Engineer: What surface of the target does this binder cover, and what are we starting from? The target is a bacterial response regulator with CheY-like receiver, AAA-type ATPase and DNA-binding domains, though the stretch used here may be a single domain.
Target sequence: MAKRILIIDDDASARRAFQTALRSQGYEILEADNGATGSQMAIEKDVDLVYLDLRMPSIDGVETLRRIRAVKDDLVVYIVTVFQREFFDELVTARGEGLSFELLRKPLASDQLIAITADILSVDNTGDTRWC
Starting binder, an 84-residue minibinder: MPDFFYETAEEFKDEFESEAEFELFFQMFKNNFRKIYLKYNKGEMKEKIKEFFKKEFKKALEKLKKGEEFDENFEELFEREYLQ

Predicted structure:
């Protein structure tokens, strides 16, 4: 079965960048352009990895994550955001609330995204837990 | 395996406002460093990776303190500095 990756980002150009990088790698790519649809897809579908943008209108990335975590505490979620103090402080607060997630800084070159994604999804039962 | 990364980062732990801040920053930095580790962590390059990690971690921490962005491509920087 192909691994399924959900991209949650309101910016079509950002979603296209993920698709362009990852399509040729044999993954099934699912997309949502908002947090409400994205969280619902993450909960209802059998998804192996979520890439989640922090800044989205209405329901932002933290609220999207909160909705996902209300149902799924073991789904792998990577928040992907620019490095700015205010965004980082918001994520520290979210971690303090008990929300689990991984964090990646933008920008990501295609080859970096490919390598990171392959490592995340190819690792099932490894001693290298600090990378997942 | 990557315990030297955490041990190195811990040298700077007191420069963070909280343990939660440190842990999240370390996680972010490590995740973006992942490709260098996977590609080059072998032989004599292991020590160069440690040196590069410490230098770049400190630089990124200084930017965090100043509220500045950092957008460096770590693989390109590593290759330019250590493979030239």
């Amino acid at each position: 079965m192909a691994k399924r990756i959900l991209i949650i980002d309101d910016d079509a150009s950002a979603r296209r960048a993920f698709q362009t990088a990852l399509r040729s790698q044999g993954y099934e790519i699912l997309e949502a352009d908002n947090g409400a649809t994205g969280s619902q897809m993450a909960i209802e579908k059998d998804v192996d990895l979520v890439y989640l943008d922090l800044r989205m209108p209405s329901i932002d990335g933290v609220e999207t994550l909160r909705r996902i975590r209300a149902v799924k505490d073991d789904l792998v979620v990577y928040i992907v955001t620019v490095f700015q103090r205010e965004f980082f402080d918001e994520l520290v607060t979210a971690r303090g609330e008990g929300l689990s997630f991984e964090l990646l800084r933008k920008p990501l070159a295609s080859d970096q995204l490919i390598a990171i994604t392959a490592d995340i999804l190819s690792v099932d039962n490894t001693g290298d837990t600090r990378w997942c | 395996m990557p315990d030297f990364f955490y041990e190195t980062a811990e040298e700077f732990k007191d420069e963070f406002e909280s343990e939660a801040e440190f842990e999240l920053f370390f996680q972010m930095f490590k995740n973006n460093f992942r490709k260098i580790y996977l590609k080059y962590n072998k032989g004599e390059m292991k020590e160069k990776i440690k040196e590069f990690f410490k230098k770049e971690f400190k630089k990124a921490l200084e930017k965090l303190k100043k509220g500045e962005e950092f957008d460096e491509n770590f693989e390109e920087l590593f290759e330019r500095e250590y493979l030239q």

Analyst: The surface is mixed. One part is greasy, formed by target F83, F88, L91, V92, F101 and L103. Beside it runs a polar strand edge, E102 to R105, with exposed backbone. Further along come the acids D111 and D119, then an aromatic end at W131. The binder lays its helix 2 across all of this, with helix 1 near W131 and helix 3 near F83. The structures are computed models, and the binding changes are likewise a model's predictions, not observations.

Engineer: Round 1 combines L24Y and F70Y with E68D. Is complex formation favoured?

Analyst: It is predicted to be strongly disfavoured, so the starting design remains the current lead. There, L24 on helix 2 packs against target F88, L91, V92, F101 and L103, while F70, in a loop, covers F83 and R105. E68 only grazes F83. The variant has no reliably modelled pose, so its new contacts are unknown. Tyrosine's extra bulk and polar hydroxyl may suit L24's greasy site poorly, but the three substitutions aren't separated.

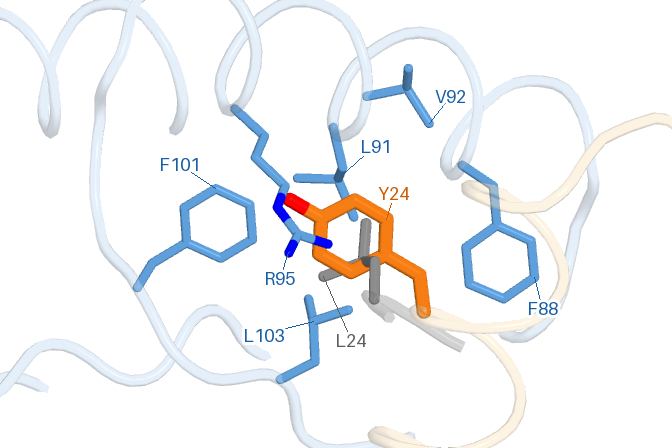
L24Y beside target residues F88, L91, V92, F101 and L103, with the old side chain gray, the new one orange and the target blue. In every panel, a dashed line is a polar contact in that particular model; a bond that most other predictions lack is treated as absent in the text.

Engineer: Round 2 is F5E with N31K. Does it give better affinity than the current lead?

Analyst: No, much poorer affinity is predicted, and the lead stays. F5 on helix 1 packs on target W131. N31, mid-helix 2, hydrogen-bonds to E102 and to the backbone of L103, and touches L104. The model can't place this variant dependably. Glutamate gives up an aromatic contact, and lysine, though opposite in charge to E102, may not replace both of asparagine's hydrogen bonds. Which change matters more is unresolved.

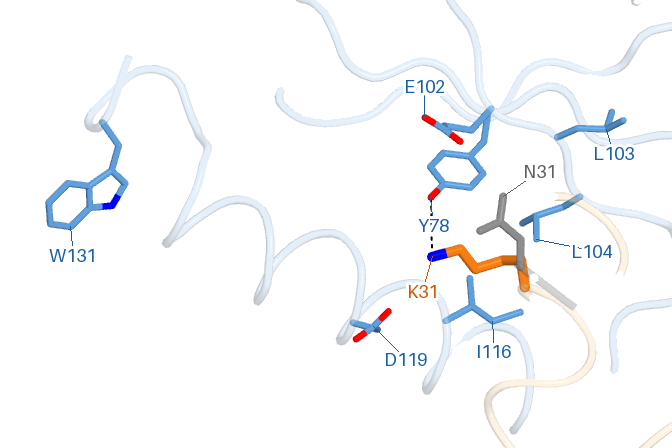
N31K beside target residues E102, L103 and L104.

Engineer: Round 3 puts L24F, L38W and E75T together. Is that variant worth pursuing?

Analyst: No, it is predicted to bind much worse, and the lead is unchanged. L24 is in the greasy site again, L38 packs on target D119 from helix 2, and E75 on helix 4 sits uncomfortably near D111, acid facing acid. Threonine would remove that repulsion, yet the pose is still lost. Extra bulk at 24 or 38 is a possible reason, not an isolated one.

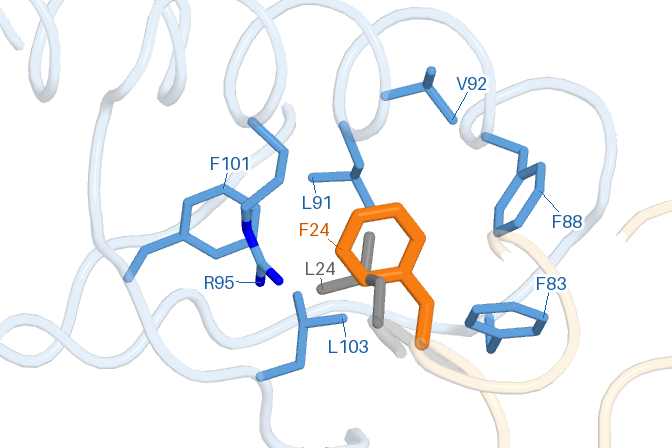
L24F beside target residues F83, F88, L91, V92, F101 and L103.

Engineer: Round 4 returns to L24Y, now with N73Y. How would you characterise the binding?

Analyst: Severely impaired, by prediction, so the lead holds. N73 is a loop residue that only brushes target A109 and Q112, whereas L24 has five packing partners. With no trustworthy pose, the new contacts can't be read. The larger loss is plausibly at 24, since L24Y also fails in different company, but N73Y isn't ruled out.

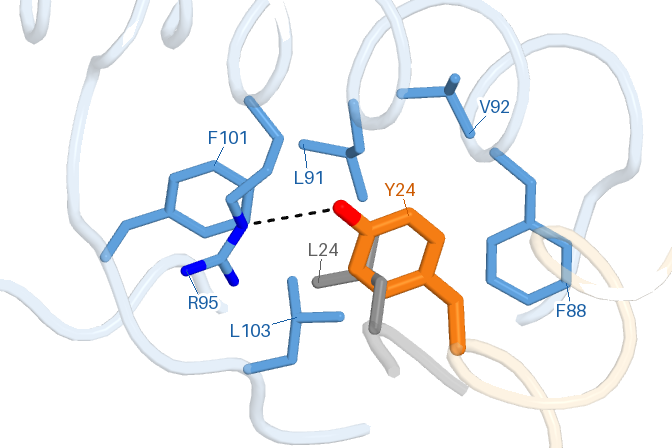
L24Y beside target residues F88, L91, V92, F101 and L103.

Engineer: Round 5 joins L24F, N31K and A60L. Does that leave affinity intact?

Analyst: No, affinity is predicted to drop sharply, and the lead stays put. A60 on helix 3 has no steady target contact, so the substitutions at established contacts are L24F and N31K. Again the pose is unreliable. Phenylalanine is greasy like leucine, so if position 24 is responsible, size rather than polarity is the likelier problem. The trio can't settle that.

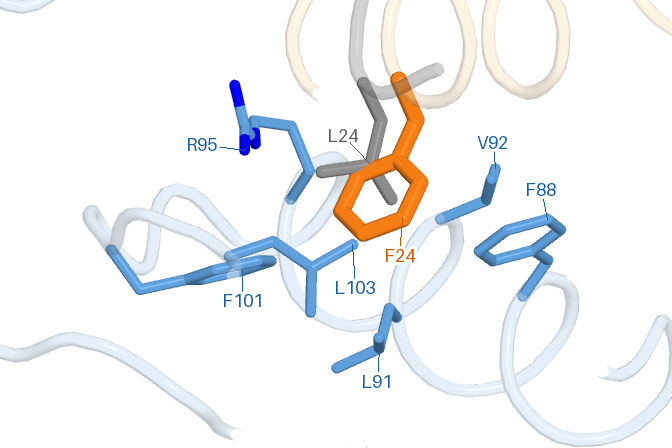
L24F beside target residues F88, L91, V92, F101 and L103.

Engineer: Round 6 is K30S plus L64I. Is complex formation favoured?

Analyst: It is predicted to be disfavoured, though less drastically, and the lead is kept. Both K30 and its serine replacement pack on target W131. On helix 3, L64 touches F83, R85 and F88, but isoleucine keeps only F83. E21 also loses F88, while M28 gains F88 and L104. The reduced packing at 64 may contribute; isoleucine is just as greasy, so shape is the likelier difference.

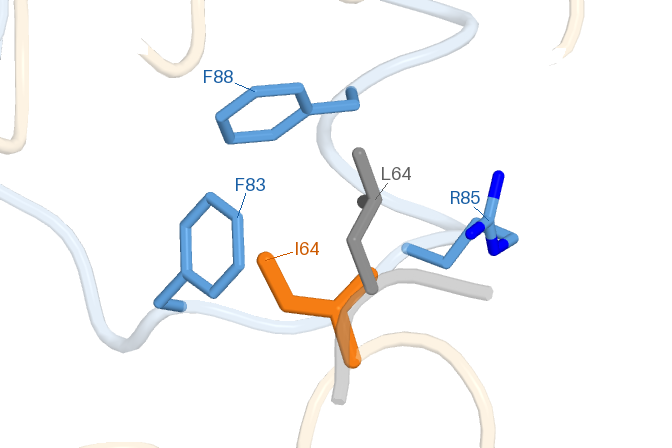
L64I beside target residues F83, R85 and F88.

Engineer: Round 7 pairs P2V with N32L. Better affinity than the current lead?

Analyst: No, poorer affinity is predicted, and the lead stands. P2 on helix 1 packs on target W131; valine doesn't hold that contact. N32 on helix 2 hydrogen-bonds to the backbone of R105, and leucine keeps the packing but can't make the bond. Elsewhere, E17 loses its salt bridge with R85, N31 its bond to E102, and K35 its contact with A115. An unpaired polar backbone is a reasonable partial explanation.

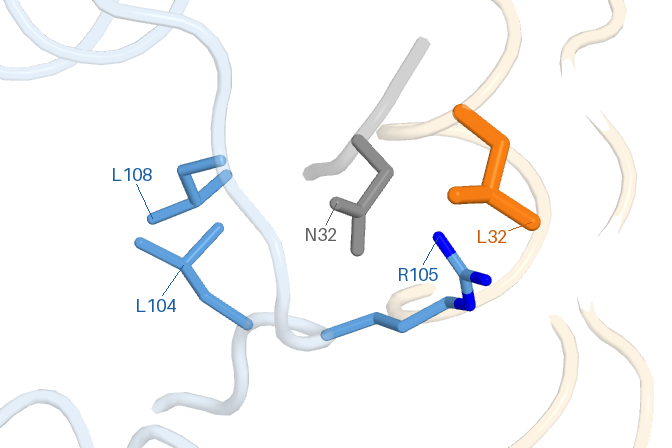
N32L beside target residues L104, R105 and L108.

Engineer: Round 8 is P2E with D71Y. Worth pursuing?

Analyst: No, it is predicted to bind worse, so the lead remains. Tyrosine at loop position 71 gains packing on target P107, where aspartate barely made contact. But E2 loses P2's hold on W131, F5 lets go of W131 too, and K35 loses D111 and A115. One new aromatic contact apparently doesn't repay those losses.

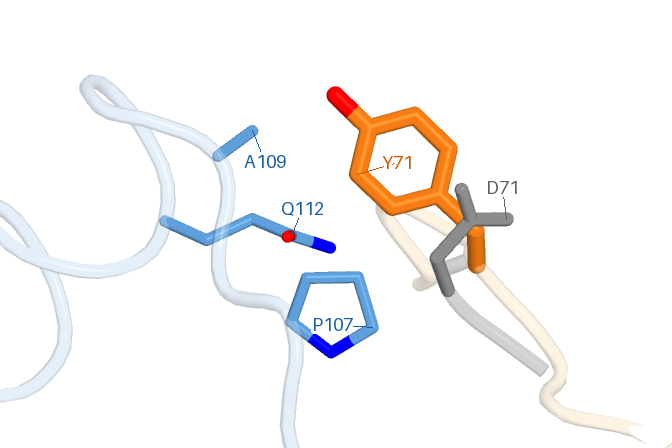
D71Y beside target residues P107, A109 and Q112, with the old binder laid onto the new pose.

Engineer: Round 9 has F26L, M28F and E72Y. Characterise the binding.

Analyst: Impaired, by prediction, and the lead is retained. Position 26 has no steady target contact before or after. F28 keeps M28's packing on target F83, L103 and R105 and adds L104. Y72 preserves the backbone hydrogen bond to R105, but F70 loses its own. D71 gains a salt bridge with R105. The contacts don't clearly explain the decline.

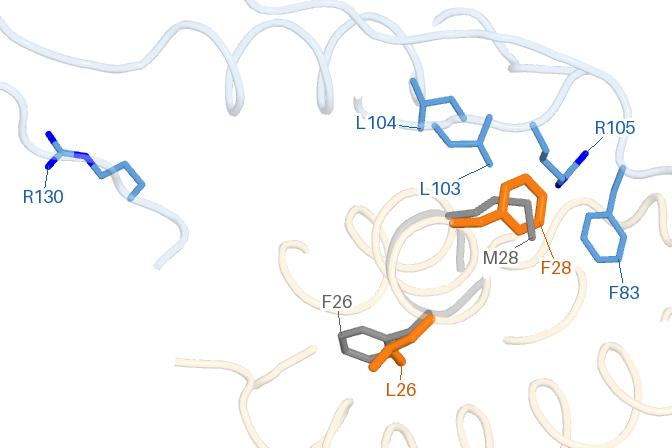
M28F and F26L beside target residues F83, L103, L104 and R105.

Engineer: Round 10 changes Y6F, E17D and E21R. Does affinity stay intact?

Analyst: Yes, it is predicted to be about equal, so nothing replaces the lead. Y6 has no steady contact. E17 and E21 both pair with target R85, and E21 also lies near the like-charged D89. D17, one carbon shorter, loses its salt bridge; R21 gives up R85 but pairs with D89 and keeps F88 and V92. Relieving one repulsion may offset the lost pairings.

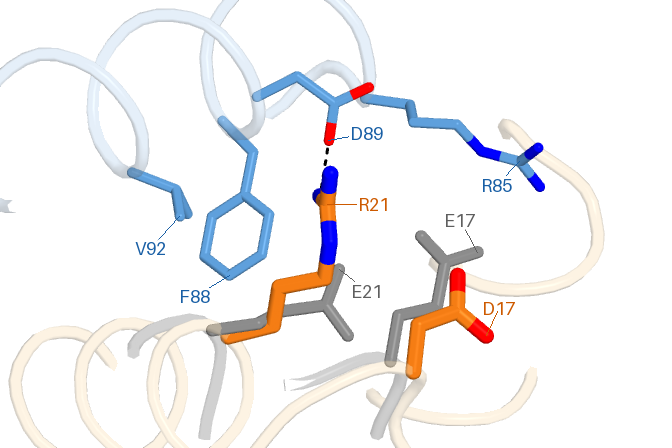
E21R and E17D beside target residues R85, F88, D89 and V92.

Engineer: Round 11 is L24A with R34W. Is complex formation favoured?

Analyst: It is predicted to be strongly disfavoured, and the lead is untouched. Alanine is too small to fill leucine's place among five target residues. R34, on helix 2, has a salt bridge with D119 and packs on I116 and W131; tryptophan can't supply the charge. Both are plausible causes, but the pose is unreliable and the pair isn't separated.

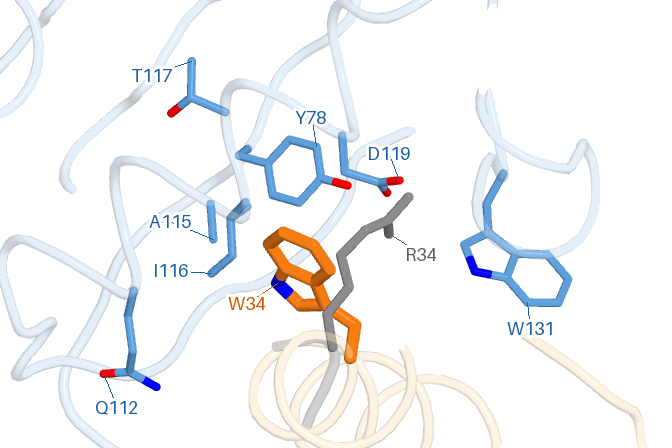
R34W beside target residues I116, D119 and W131.

Engineer: Round 12 brings L24Y, Y37L and D71Y. Better affinity?

Analyst: No, much poorer affinity is predicted, and the lead continues. Y37 on helix 2 packs on target W131, and leucine would remove an aromatic partner. D71Y had a modelled contact with P107 in round 8, but here no pose is dependable. L24Y is again a plausible contributor, with Y37L unresolved.

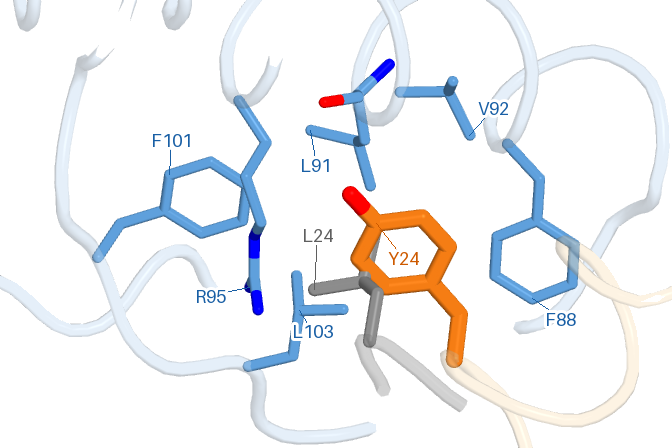
L24Y beside target residues F88, L91, V92, F101 and L103.

Engineer: Round 13 is Y37W and F70Y. Worth pursuing?

Analyst: Not for binding; it is predicted to be essentially unchanged, so the lead stays. W37 still packs on target W131, and Y70 keeps F83, R105 and its backbone hydrogen bond to R105. M1 gains C132 and M28 gains F88, while E69 loses its bond to Q84. Keeping both side chains aromatic probably preserves these contacts.

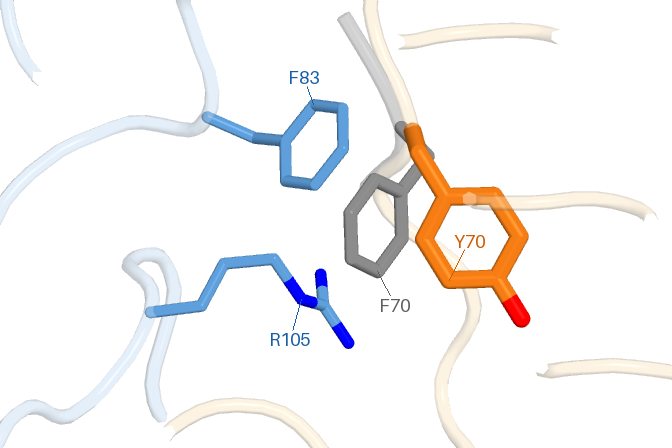
F70Y beside target residues F83 and R105.

Engineer: Round 14 combines E21Y, F25W and R34W. Characterise the binding.

Analyst: Impaired, by prediction, and the lead is kept. Y21 retains target F88 and V92 but loses the salt bridge with R85. W25 keeps F88 and drops F83. W34 loses the D119 salt bridge, though it gains D111 and Q112. The whole pose shifts, and Q27 and N31 lose their bonds to E102. Two lost charge pairings are a likely part of the cost.

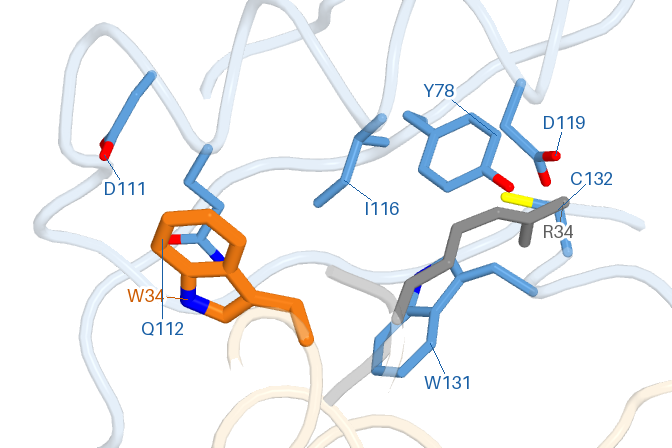
R34W beside target residues D111, Q112, I116, D119 and W131.

Engineer: Round 15 is Y37F with A60Q. Does affinity remain intact?

Analyst: No, affinity is actually predicted to increase, and this variant becomes the current lead. F37 keeps its packing on target W131 without tyrosine's hydroxyl; Q60 has no steady contact yet. Q27 gains a bond to the backbone of L103, and F33 reaches W131. Against that, F25 loses F83, F70 loses its backbone bond to R105, and R34 comes near like-charged R130. The mixed contacts don't show which substitution helps.

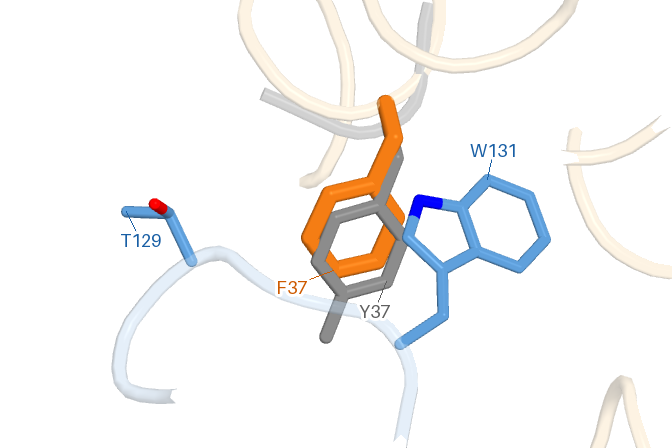
Y37F beside target residues T129 and W131.

Engineer: On that new lead, round 16 adds M1G, F25M and E75Q. Is complex formation favoured?

Analyst: Yes, it is predicted to be favoured over the lead, so all three are carried forward. M25 packs on both target F83 and F88, where F25 now held only F88. Q75 no longer sets an acid against D111 and packs on Q112. G1 just touches C132. N31 also gains Y78, F37 gains R130 and Q60 gains F83, while F33 loses W131. Removing the like charge at 75 is a sensible partial reason, but credit stays shared.

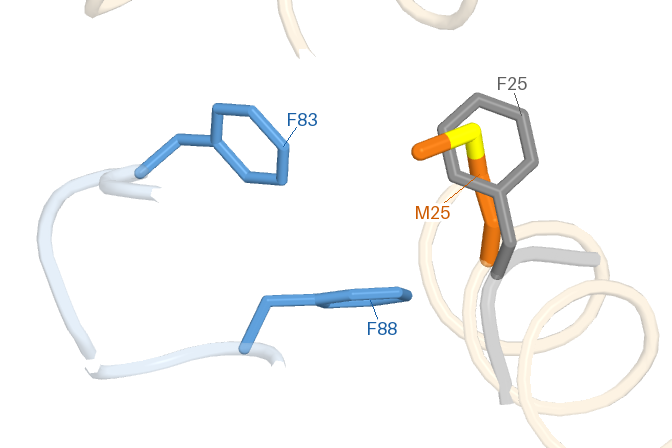
F25M beside target residues F83 and F88.

Engineer: Round 17 tests P2E and K30I on this lead. Better affinity?

Analyst: No, far poorer affinity is predicted, and the round 16 design stays in front. P2 now only skims target C132, and E2 loses even that. I30 still packs on W131, as K30 does. F70 regains its backbone bond to R105, but E17 loses its salt bridge with R85, N32 its backbone bond to Q112, and F37 its R130 contact. These losses fit the direction, though not obviously the size.

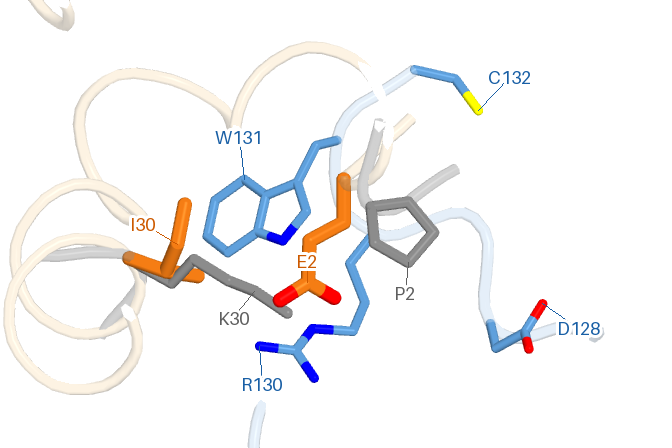
K30I and P2E beside target residues R130, W131 and C132.

Engineer: Round 18 keeps K30I but pairs it with A20E. Worth pursuing?

Analyst: No, it is predicted to bind worse, so the lead is unchanged. E20 gains a salt bridge with target R95 and packs on V92, and I30 stays on W131. Q75 also gains a bond to D111. But Q27 loses its bond to the backbone of F101, N31 loses Y78, and N32 its backbone bond to Q112. A new surface charge pair may not offset weaker contacts along the strand edge.

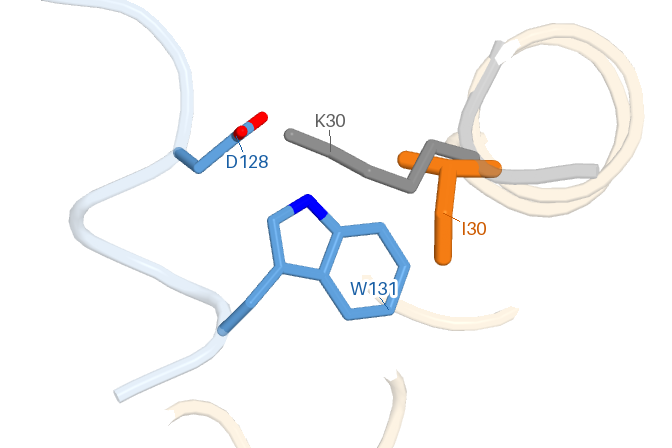
K30I beside target residues D128 and W131.

Engineer: Which design finishes as the overall best?

Analyst: The round 16 design, carrying M1G, F25M, Y37F, A60Q and E75Q. It is predicted to bind far better than the start.
Final binder: GPDFFYETAEEFKDEFESEAEFELMFQMFKNNFRKIFLKYNKGEMKEKIKEFFKKEFKKQLEKLKKGEEFDENFQELFEREYLQ

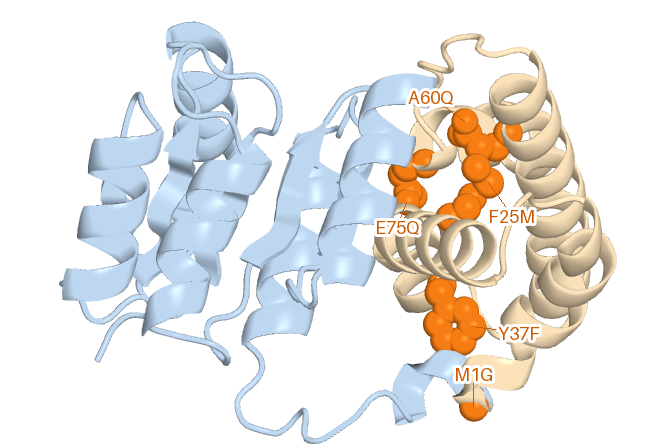
The whole final complex, with the target pale blue, the binder pale orange and the side chains that differ from the start as orange spheres.

Engineer: So what does this target want from a binder?

Analyst: The predictions favor a helix that is greasy at one end, polar in the middle and aromatic at the other. Leucine at 24 suits the pocket around target F88 and F101: tyrosine, phenylalanine and alanine all accompany severe losses, though never alone. Methionine at 25 and 28 and leucine at 64 extend that packing.

Along the strand edge, keep side chains that hydrogen-bond: N31 and N32, with Q27, which is untested, beside them. N31K and N32L appear only in losing combinations. Near target D119 and D111, keep the positive charges of R34 and K35; R34W loses in both its pairings, while K35 is never varied. Avoid an acid at 75, where glutamine belongs to a winning set but threonine to a losing one.

Around target W131, aromatics at 5 and 37 look suitable. Phenylalanine at 37 is in the best design, tryptophan there is neutral in its pairing, and leucine appears in a failure. Keep K30, since isoleucine and serine hold the same contact yet sit in weaker variants. Position 21 is more tolerant, because target R85 and D89 offer opposite charges. Above all, a gained contact is no guarantee: M28F, D71Y and A20E each add one in variants predicted to bind worse.